Engineer: The target is a PIN domain-containing protein from Cyanophyceae: MTIPLRCVVDTSVCIKYFISDPLTSKVNQLFDHLANPQTEMFVPDLFYIECANALWKYVRARMYTGAEVQADLATLKAFPLRVVSTADLMADAVAIALNYGISAYDGSM

The starting binder is a nanobody: QLQLVESGGGLVQAGGSMRLSCAASRNVFGVGAGWHRQAPGKQRELVAKIINGKTDYADSVKGRFTISRDNTKNTVYLQMNSLKVEDTAVYYCAAFDTDDLDMYWGQGTQVTVSS

Structure prediction before any mutation:
């Protein structure tokens, strides 16, 4: 599926890409839209550090490795995601919220 | 808050088998789960994990223990076979909640293996 999207994703959505979850198949389909260069996927300003911190909790529990965190963060950083400030994001929030399903994209599209 | 409750522990003879269960209070348990144990005077150690569909085990239990889960019951299991006195410990389950981005632990269940 290569239909372009314009959406906001947060840390909990992106974590489901790396750590298997009942919603992982939908998250995979959402990120498949990045193959279309017209897709605009936005993340909040603390997104990457929040992702790293969440994955590191798994490492502290010895259920993940530091090398796996680094590989996952490198993968995430390679995605063409656009960082927006939370203040600017609030100004755009109505338009993005009206596309509500795209941050938890259902595979039925 | 996600709560994890272990059950199934108790006293067992060496060479015997036991199955531990870990029930989650919410219907989302299926990301990854681990079983840890702590013997008296020792640090807590990972025993078994299932993450992203892949299982892994501590060398000391490989071939004897099996982790599994039942997503319809929000439950993770540890099947322990060929038990040894050295397996005596409090066993804890652990899970990560991808929604609130935190690790959760159960209260533990005692397993005692007698010779």
């Amino acid at each position: 599926m290569t239909i372009p999207l314009r959406c906001v994703v947060d840390t909990s959505v992106c974590i489901k890409y790396f750590i298997s979850d009942p919603l992982t198949s939908k998250v995979n389909q959402l990120f498949d839209h990045l193959a279309n260069p017209q897709t605009e996927m936005f993340v909040p300003d603390l997104f990457y550090i929040e992702c790293a911190n969440a994955l590191w909790k798994y490492v502290r529990a010895r259920m993940y490795t530091g090398a796996e965190v680094q590989a996952d963060l490198a993968t995430l950083k390679a995605f063409p995601l656009r960082v927006v400030s939370t203040a600017d994001l609030m100004a755009d929030a109505v338009a993005i919220a009206l596309n509500y399903g795209i941050s938890a994209y259902d595979g039925s599209m | 808050q996600l709560q994890l409750v272990e059950s199934g522990g108790g006293l067992v003879q060496a060479g015997g088998s036991m199955r531990l269960s870990c029930a989650a209070s919410r219907n989302v348990f299926g990301v990854g789960a681990g079983w840890h144990r702590q013997a008296p005077g020792k640090q807590r150690e990972l025993v078994a994990k299932i993450i992203n569909g892949k299982t892994d085990y501590a060398d000391s239990v490989k071939g004897r223990f099996t982790i599994s889960r039942d997503n319809t019951k929000n439950t993770v299991y540890l099947q322990m076979n060929s038990l040894k006195v050295e397996d005596t410990a409090v066993y804890y389950c652990a899970a990560f909640d991808t929604d609130d981005l935190d690790m959760y632990w159960g209260q533990g269940t005692q397993v005692t293996v007698s010779s």

Numbering each chain sequentially, how does the nanobody sit?

Analyst: All structures and binding effects here are computed, not measured, and may be mistaken. The binder's CDR3 loop lies against the target's helices, where Phe96, Thr98, Leu101 and Met103 provide packing, while Asp99 and Asp102 form salt bridges with target Lys16 and Lys57. CDR1 and CDR2 meet the target loop around Ser20, and CDR2 and the framework meet another at Arg62 and Met63.

Engineer: Taking that as the baseline, what does D99N in CDR3 do?

Analyst: It is predicted to leave binding about the same, so the baseline stays. The salt bridge to target Lys16 becomes a hydrogen bond, suggesting that a neutral polar partner can serve this lysine too.

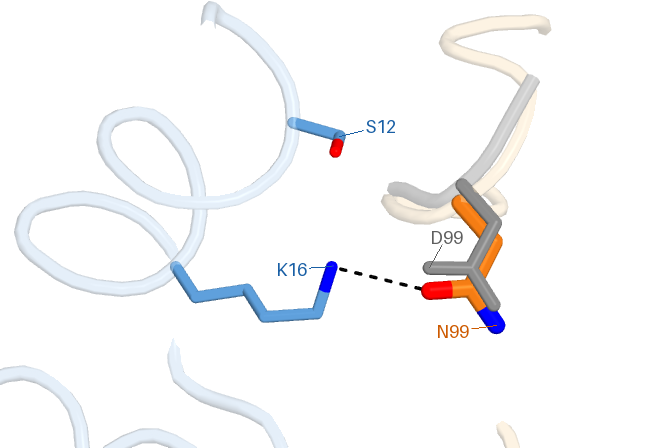
D99N beside target Ser12 and Lys16, with the old side chain gray, the new one orange and target residues blue. Dashes in these pictures mark polar contacts in a single prediction; a bond that most other predictions lack is treated as absent in the text.

Engineer: What about G32Y in CDR1?

Analyst: This design is expected to be a far weaker binder. Gly32 only grazes target Tyr58 and Met63, and with tyrosine the complex cannot be modelled reliably. The ring may be too bulky for that space.

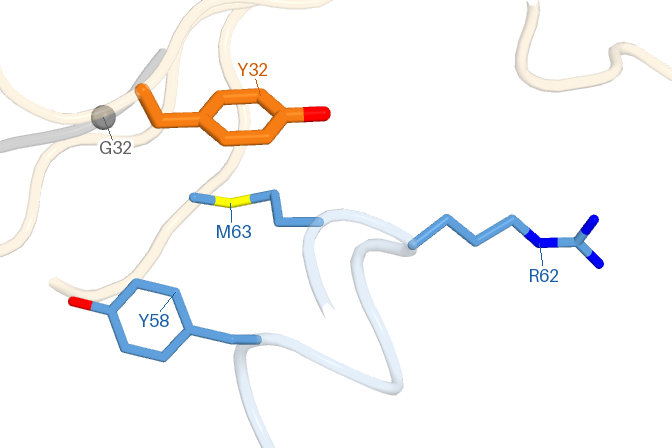
G32Y with target Tyr58, Arg62 and Met63.

Engineer: And G32F at the same position?

Analyst: It is predicted to impair binding severely. Glycine's slight contact again gives way to an uncertain placement. Since phenylalanine lacks tyrosine's hydroxyl, the shared ring is the likelier problem.

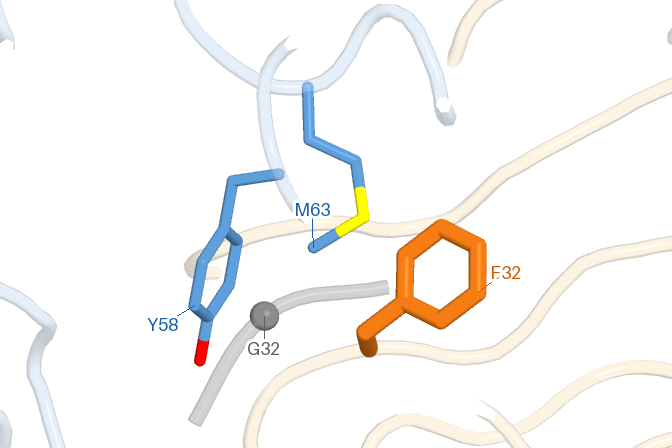
G32F beside target Tyr58 and Met63.

Engineer: How does G34Y, further along CDR1, fare?

Analyst: A much weaker binder is expected. Gly34 just brushes target Met63, and the tyrosine design has no dependable bound arrangement. A large side chain here might disturb how the surfaces meet.

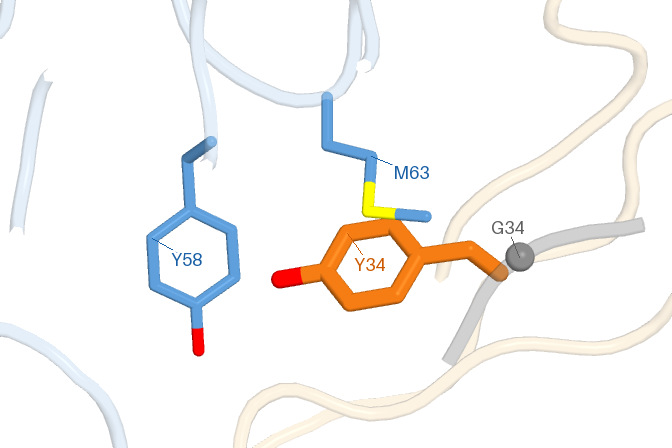
G34Y near target Tyr58 and Met63.

Engineer: What happens with T98W in CDR3?

Analyst: The mutation is predicted to impair binding. Thr98 rests against target Ile15 and Lys16 and hydrogen-bonds to Asp21. Tryptophan's contacts are uncertain, but it probably cannot match threonine's compact pairing of a methyl group for packing and a hydroxyl for bonding.

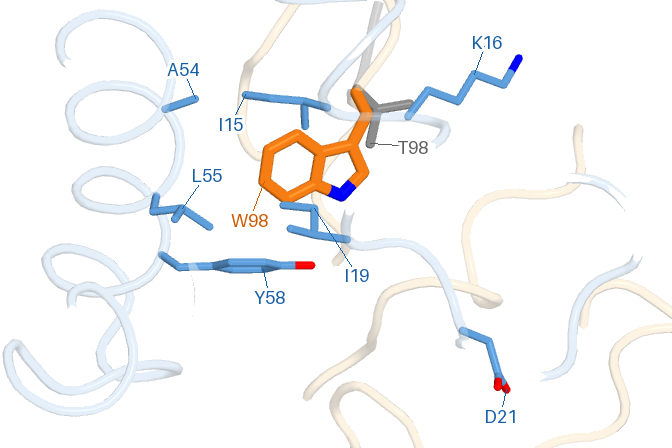
T98W among target residues including Ile15, Lys16, Ile19 and Asp21.

Engineer: Back in CDR1, what about G34N?

Analyst: This is expected to be a weaker binder, with no trustworthy model of what replaces glycine's light touch on target Met63. The penalty is smaller than tyrosine's, but even a modest polar side chain seems unwelcome.

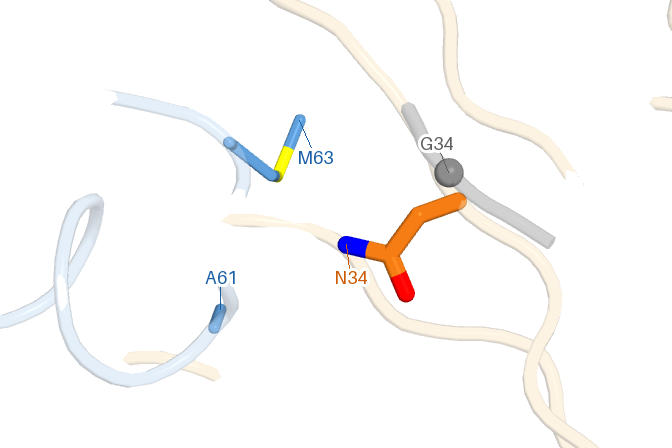
G34N with target Ala61 and Met63.

Engineer: What does K49L do in CDR2?

Analyst: It is predicted to impair binding greatly. Lys49 lies against target Met63, whereas the leucine design cannot be placed with confidence. Leucine usually suits methionine, so lysine's reach or charged tip may matter here.

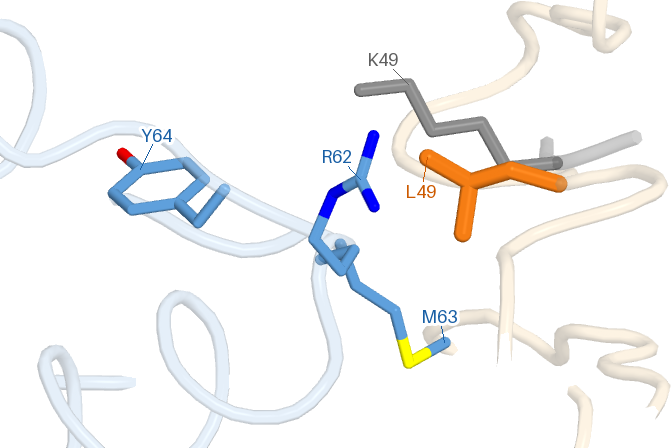
K49L beside target Arg62, Met63 and Tyr64.

Engineer: And D102L in CDR3?

Analyst: A weaker binder is expected. The new geometry is unclear, but leucine cannot make aspartate's salt bridge with target Lys57, which plausibly accounts for the loss.

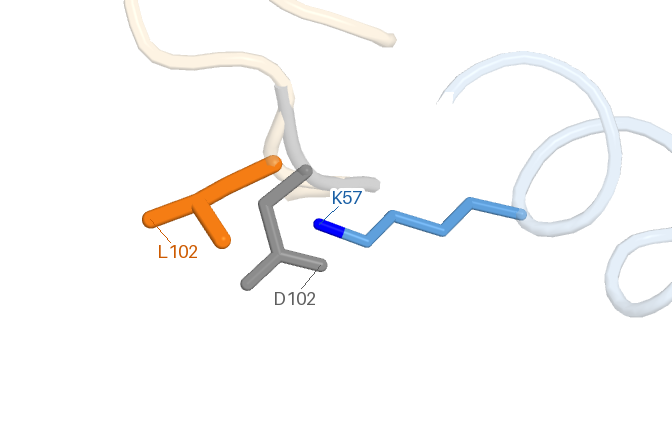
D102L next to target Lys57.

Engineer: How about G32L in CDR1?

Analyst: Leucine is predicted to impair binding, though less than the aromatic rings. No reliable arrangement emerges to compare with glycine's, so poor tolerance of hydrophobic bulk here is only an inference.

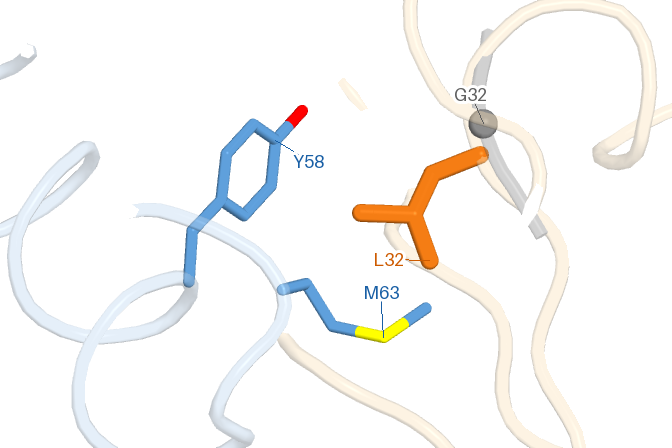
G32L with target Tyr58 and Met63.

Engineer: And G32Q?

Analyst: This mutation is predicted to improve binding, and it enters the baseline. Gln32 keeps glycine's faint contacts with target Tyr58 and Met63 and also brushes Ile19 and Ser20. Elsewhere, binder Ile51 gains packing against target Tyr64, while binder Met103 loses it against Lys57. A flexible chain with a polar tip may suit this partly polar spot better than leucine or a ring.

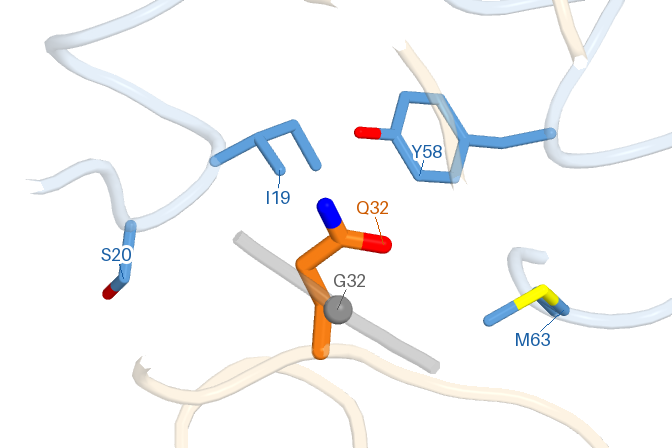
G32Q among target Ile19, Ser20, Tyr58 and Met63.

Engineer: On that baseline, what does G34F in CDR1 do?

Analyst: It is expected to give a weaker binder, so Gly34 stays. Phenylalanine packs against target Tyr58 and Met63, where glycine makes little contact. Hydrogen bonds also appear from binder Gln32 to target Ser20 and Tyr58, and from binder Gln43 to Arg62. However, binder Lys49 loses its packing with Met63, and Ile51 with Tyr58 and Tyr64. The ring may displace CDR2 contacts worth more than those it adds.

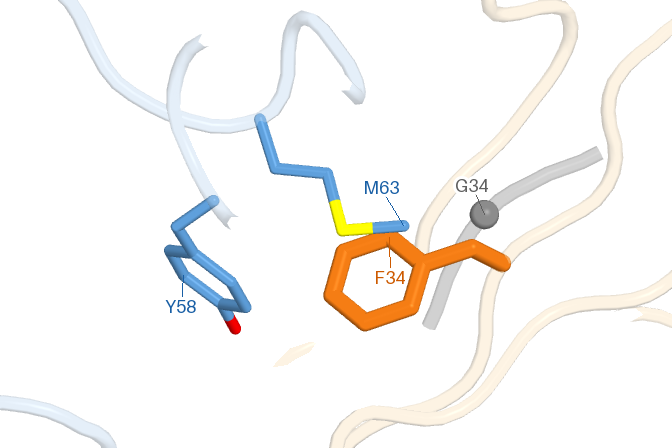
G34F beside target Tyr58 and Met63.

Engineer: What about N52S in CDR2?

Analyst: A stronger binder is expected, and the baseline now carries both G32Q and N52S. Serine keeps a hydrogen bond to target Ser20 but gives up asparagine's bonds to the backbone of Phe18 and Ser20. Binder Phe96 and Thr98 gain packing against target Ile19, and Thr98 against Asp21, although some contacts with target Tyr64, Lys57 and Lys16 go. The shorter side chain may let CDR3 settle closer to Ile19.

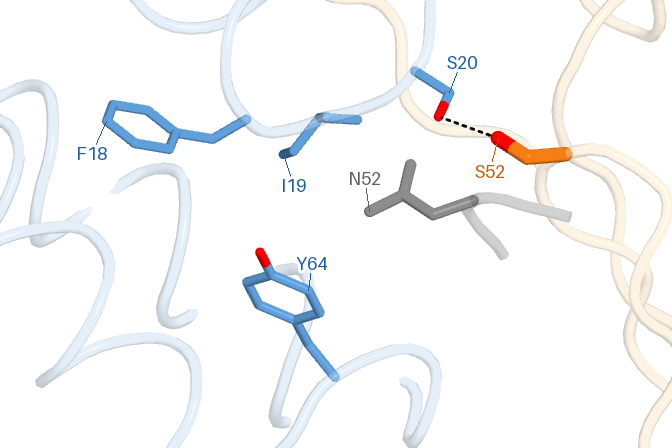
N52S with target Phe18, Ile19, Ser20 and Tyr64.

Engineer: How does V31D in CDR1 compare?

Analyst: Predicted binding is essentially unchanged, and valine stays. Val31 touches target Ser20 and Asp21, while aspartate keeps the Ser20 packing and bonds to it through its own backbone. Binder Asn27 gains contact with target Pro22, but binder Ser52 loses its hydrogen bond, so the changes may cancel.

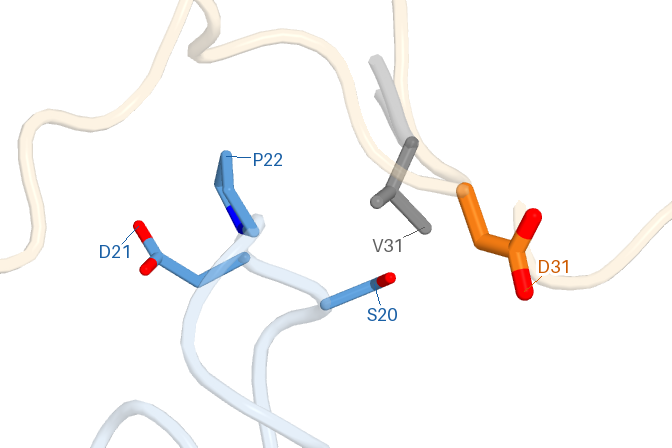
V31D near target Ser20, Asp21 and Pro22.

Engineer: And I51L in CDR2?

Analyst: It is predicted to impair binding. The side chain's packing moves from target Met63 to Tyr58 and Tyr64. Binder Thr98 trades one hydrogen bond to target Lys16 for another from its backbone, and binder Asp102 loses packing with Lys57. The two isomers are equal in size, so branching seems to matter.

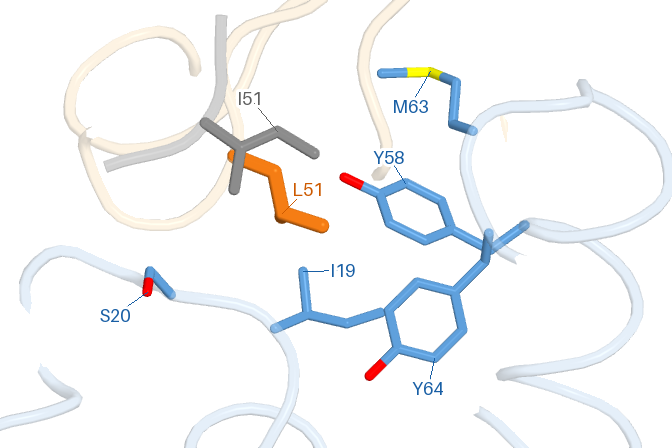
I51L among target residues including Tyr58, Met63 and Tyr64.

Engineer: What does V31H do in CDR1?

Analyst: The design is expected to bind about as well as the baseline, which stands. Histidine keeps valine's contacts, reaches target Pro22 and hydrogen-bonds to the backbone of Asp21. Binder Ile51 loses contact with target Met63, perhaps offsetting those gains.

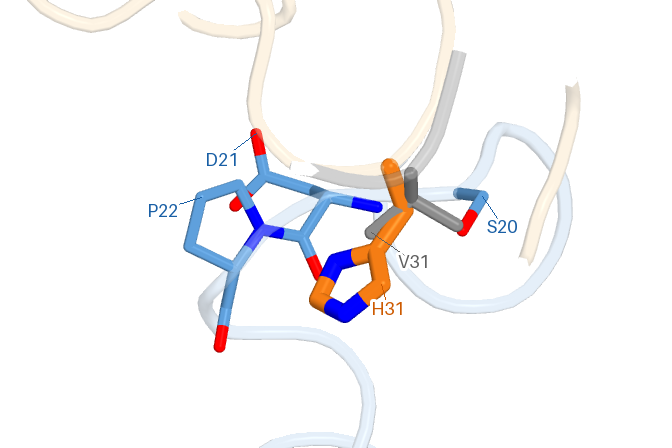
V31H with target Ser20, Asp21 and Pro22.

Engineer: What about its neighbor, with G30L?

Analyst: That is predicted to improve binding, and it joins the baseline. Neither glycine nor leucine touches the target consistently, so the contacts do not explain the result. Replacing a flexible glycine might help set the shape of CDR1.

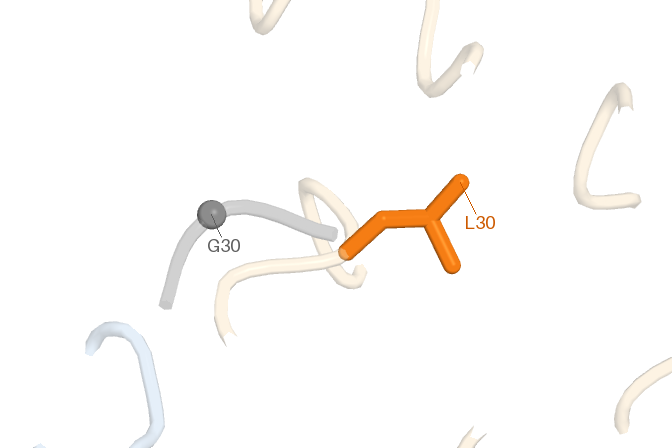
G30L with the old binder laid onto the new pose and no target residue close enough to draw.

Engineer: And Q32G, restoring the starting residue there?

Analyst: Little change in binding is predicted, so Gln32 remains. Its packing against target Ile19 and Ser20 disappears, as do the Ser20 contacts of binder Val31 and Ser52 and the bond from binder Lys49 to Met63. In return, the binder's Thr98 backbone bonds to target Lys16, and its Leu101 meets target Ser12. Glutamine's earlier advantage seems to depend on the surrounding sequence.

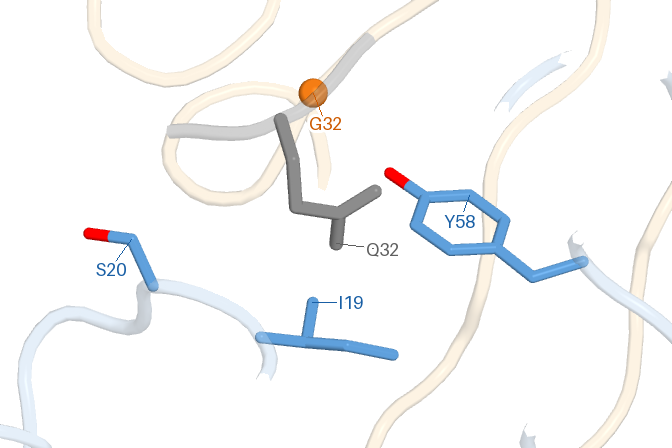
Q32G beside target Ile19, Ser20 and Tyr58.

Engineer: Which design comes out best overall?

Analyst: The one combining G30L, G32Q and N52S. It is expected to be a far stronger binder than the start, with moderate confidence in its modelled interface. Its sequence is: QLQLVESGGGLVQAGGSMRLSCAASRNVFLVQAGWHRQAPGKQRELVAKIISGKTDYADSVKGRFTISRDNTKNTVYLQMNSLKVEDTAVYYCAAFDTDDLDMYWGQGTQVTVSS

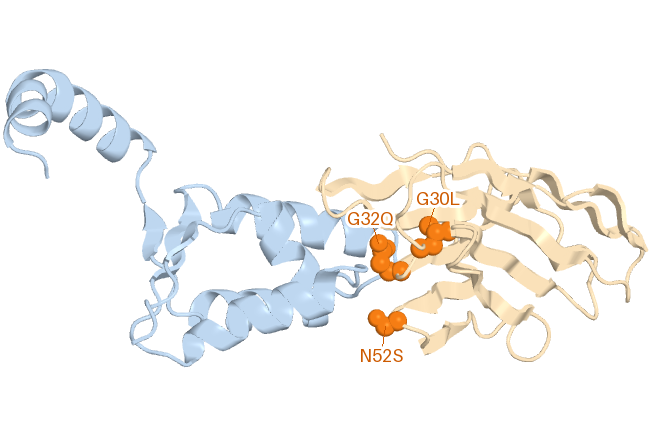
The whole final complex, with the target pale blue, the binder pale orange and side chains that differ from the start as orange spheres.

Engineer: So what does this target want from a binder?

Analyst: The predictions favor a CDR3 that lays hydrophobic Phe96, Leu101 and Met103 over the target surface around Ile15, Ala54 and Tyr58, though no mutation tests those binder positions. Beside them, they favor a compact threonine at 98 and partners for the target's lysines: aspartate at 102, and aspartate or asparagine at 99.

At the target's loops, the preferred binder has Lys49 and Ile51 near Met63 and a small serine at 52 to bond with Ser20. In CDR1, leucine is favored over glycine at 30, position 31 accepts valine, aspartate or histidine, and 32 takes glutamine or, in the final setting, glycine.

The predictions argue against rings or leucine at 32, enlarging Gly34, tryptophan at 98, and leucine at 49, 51 or 102. They favor judging each new contact together with whatever it costs elsewhere in the interface.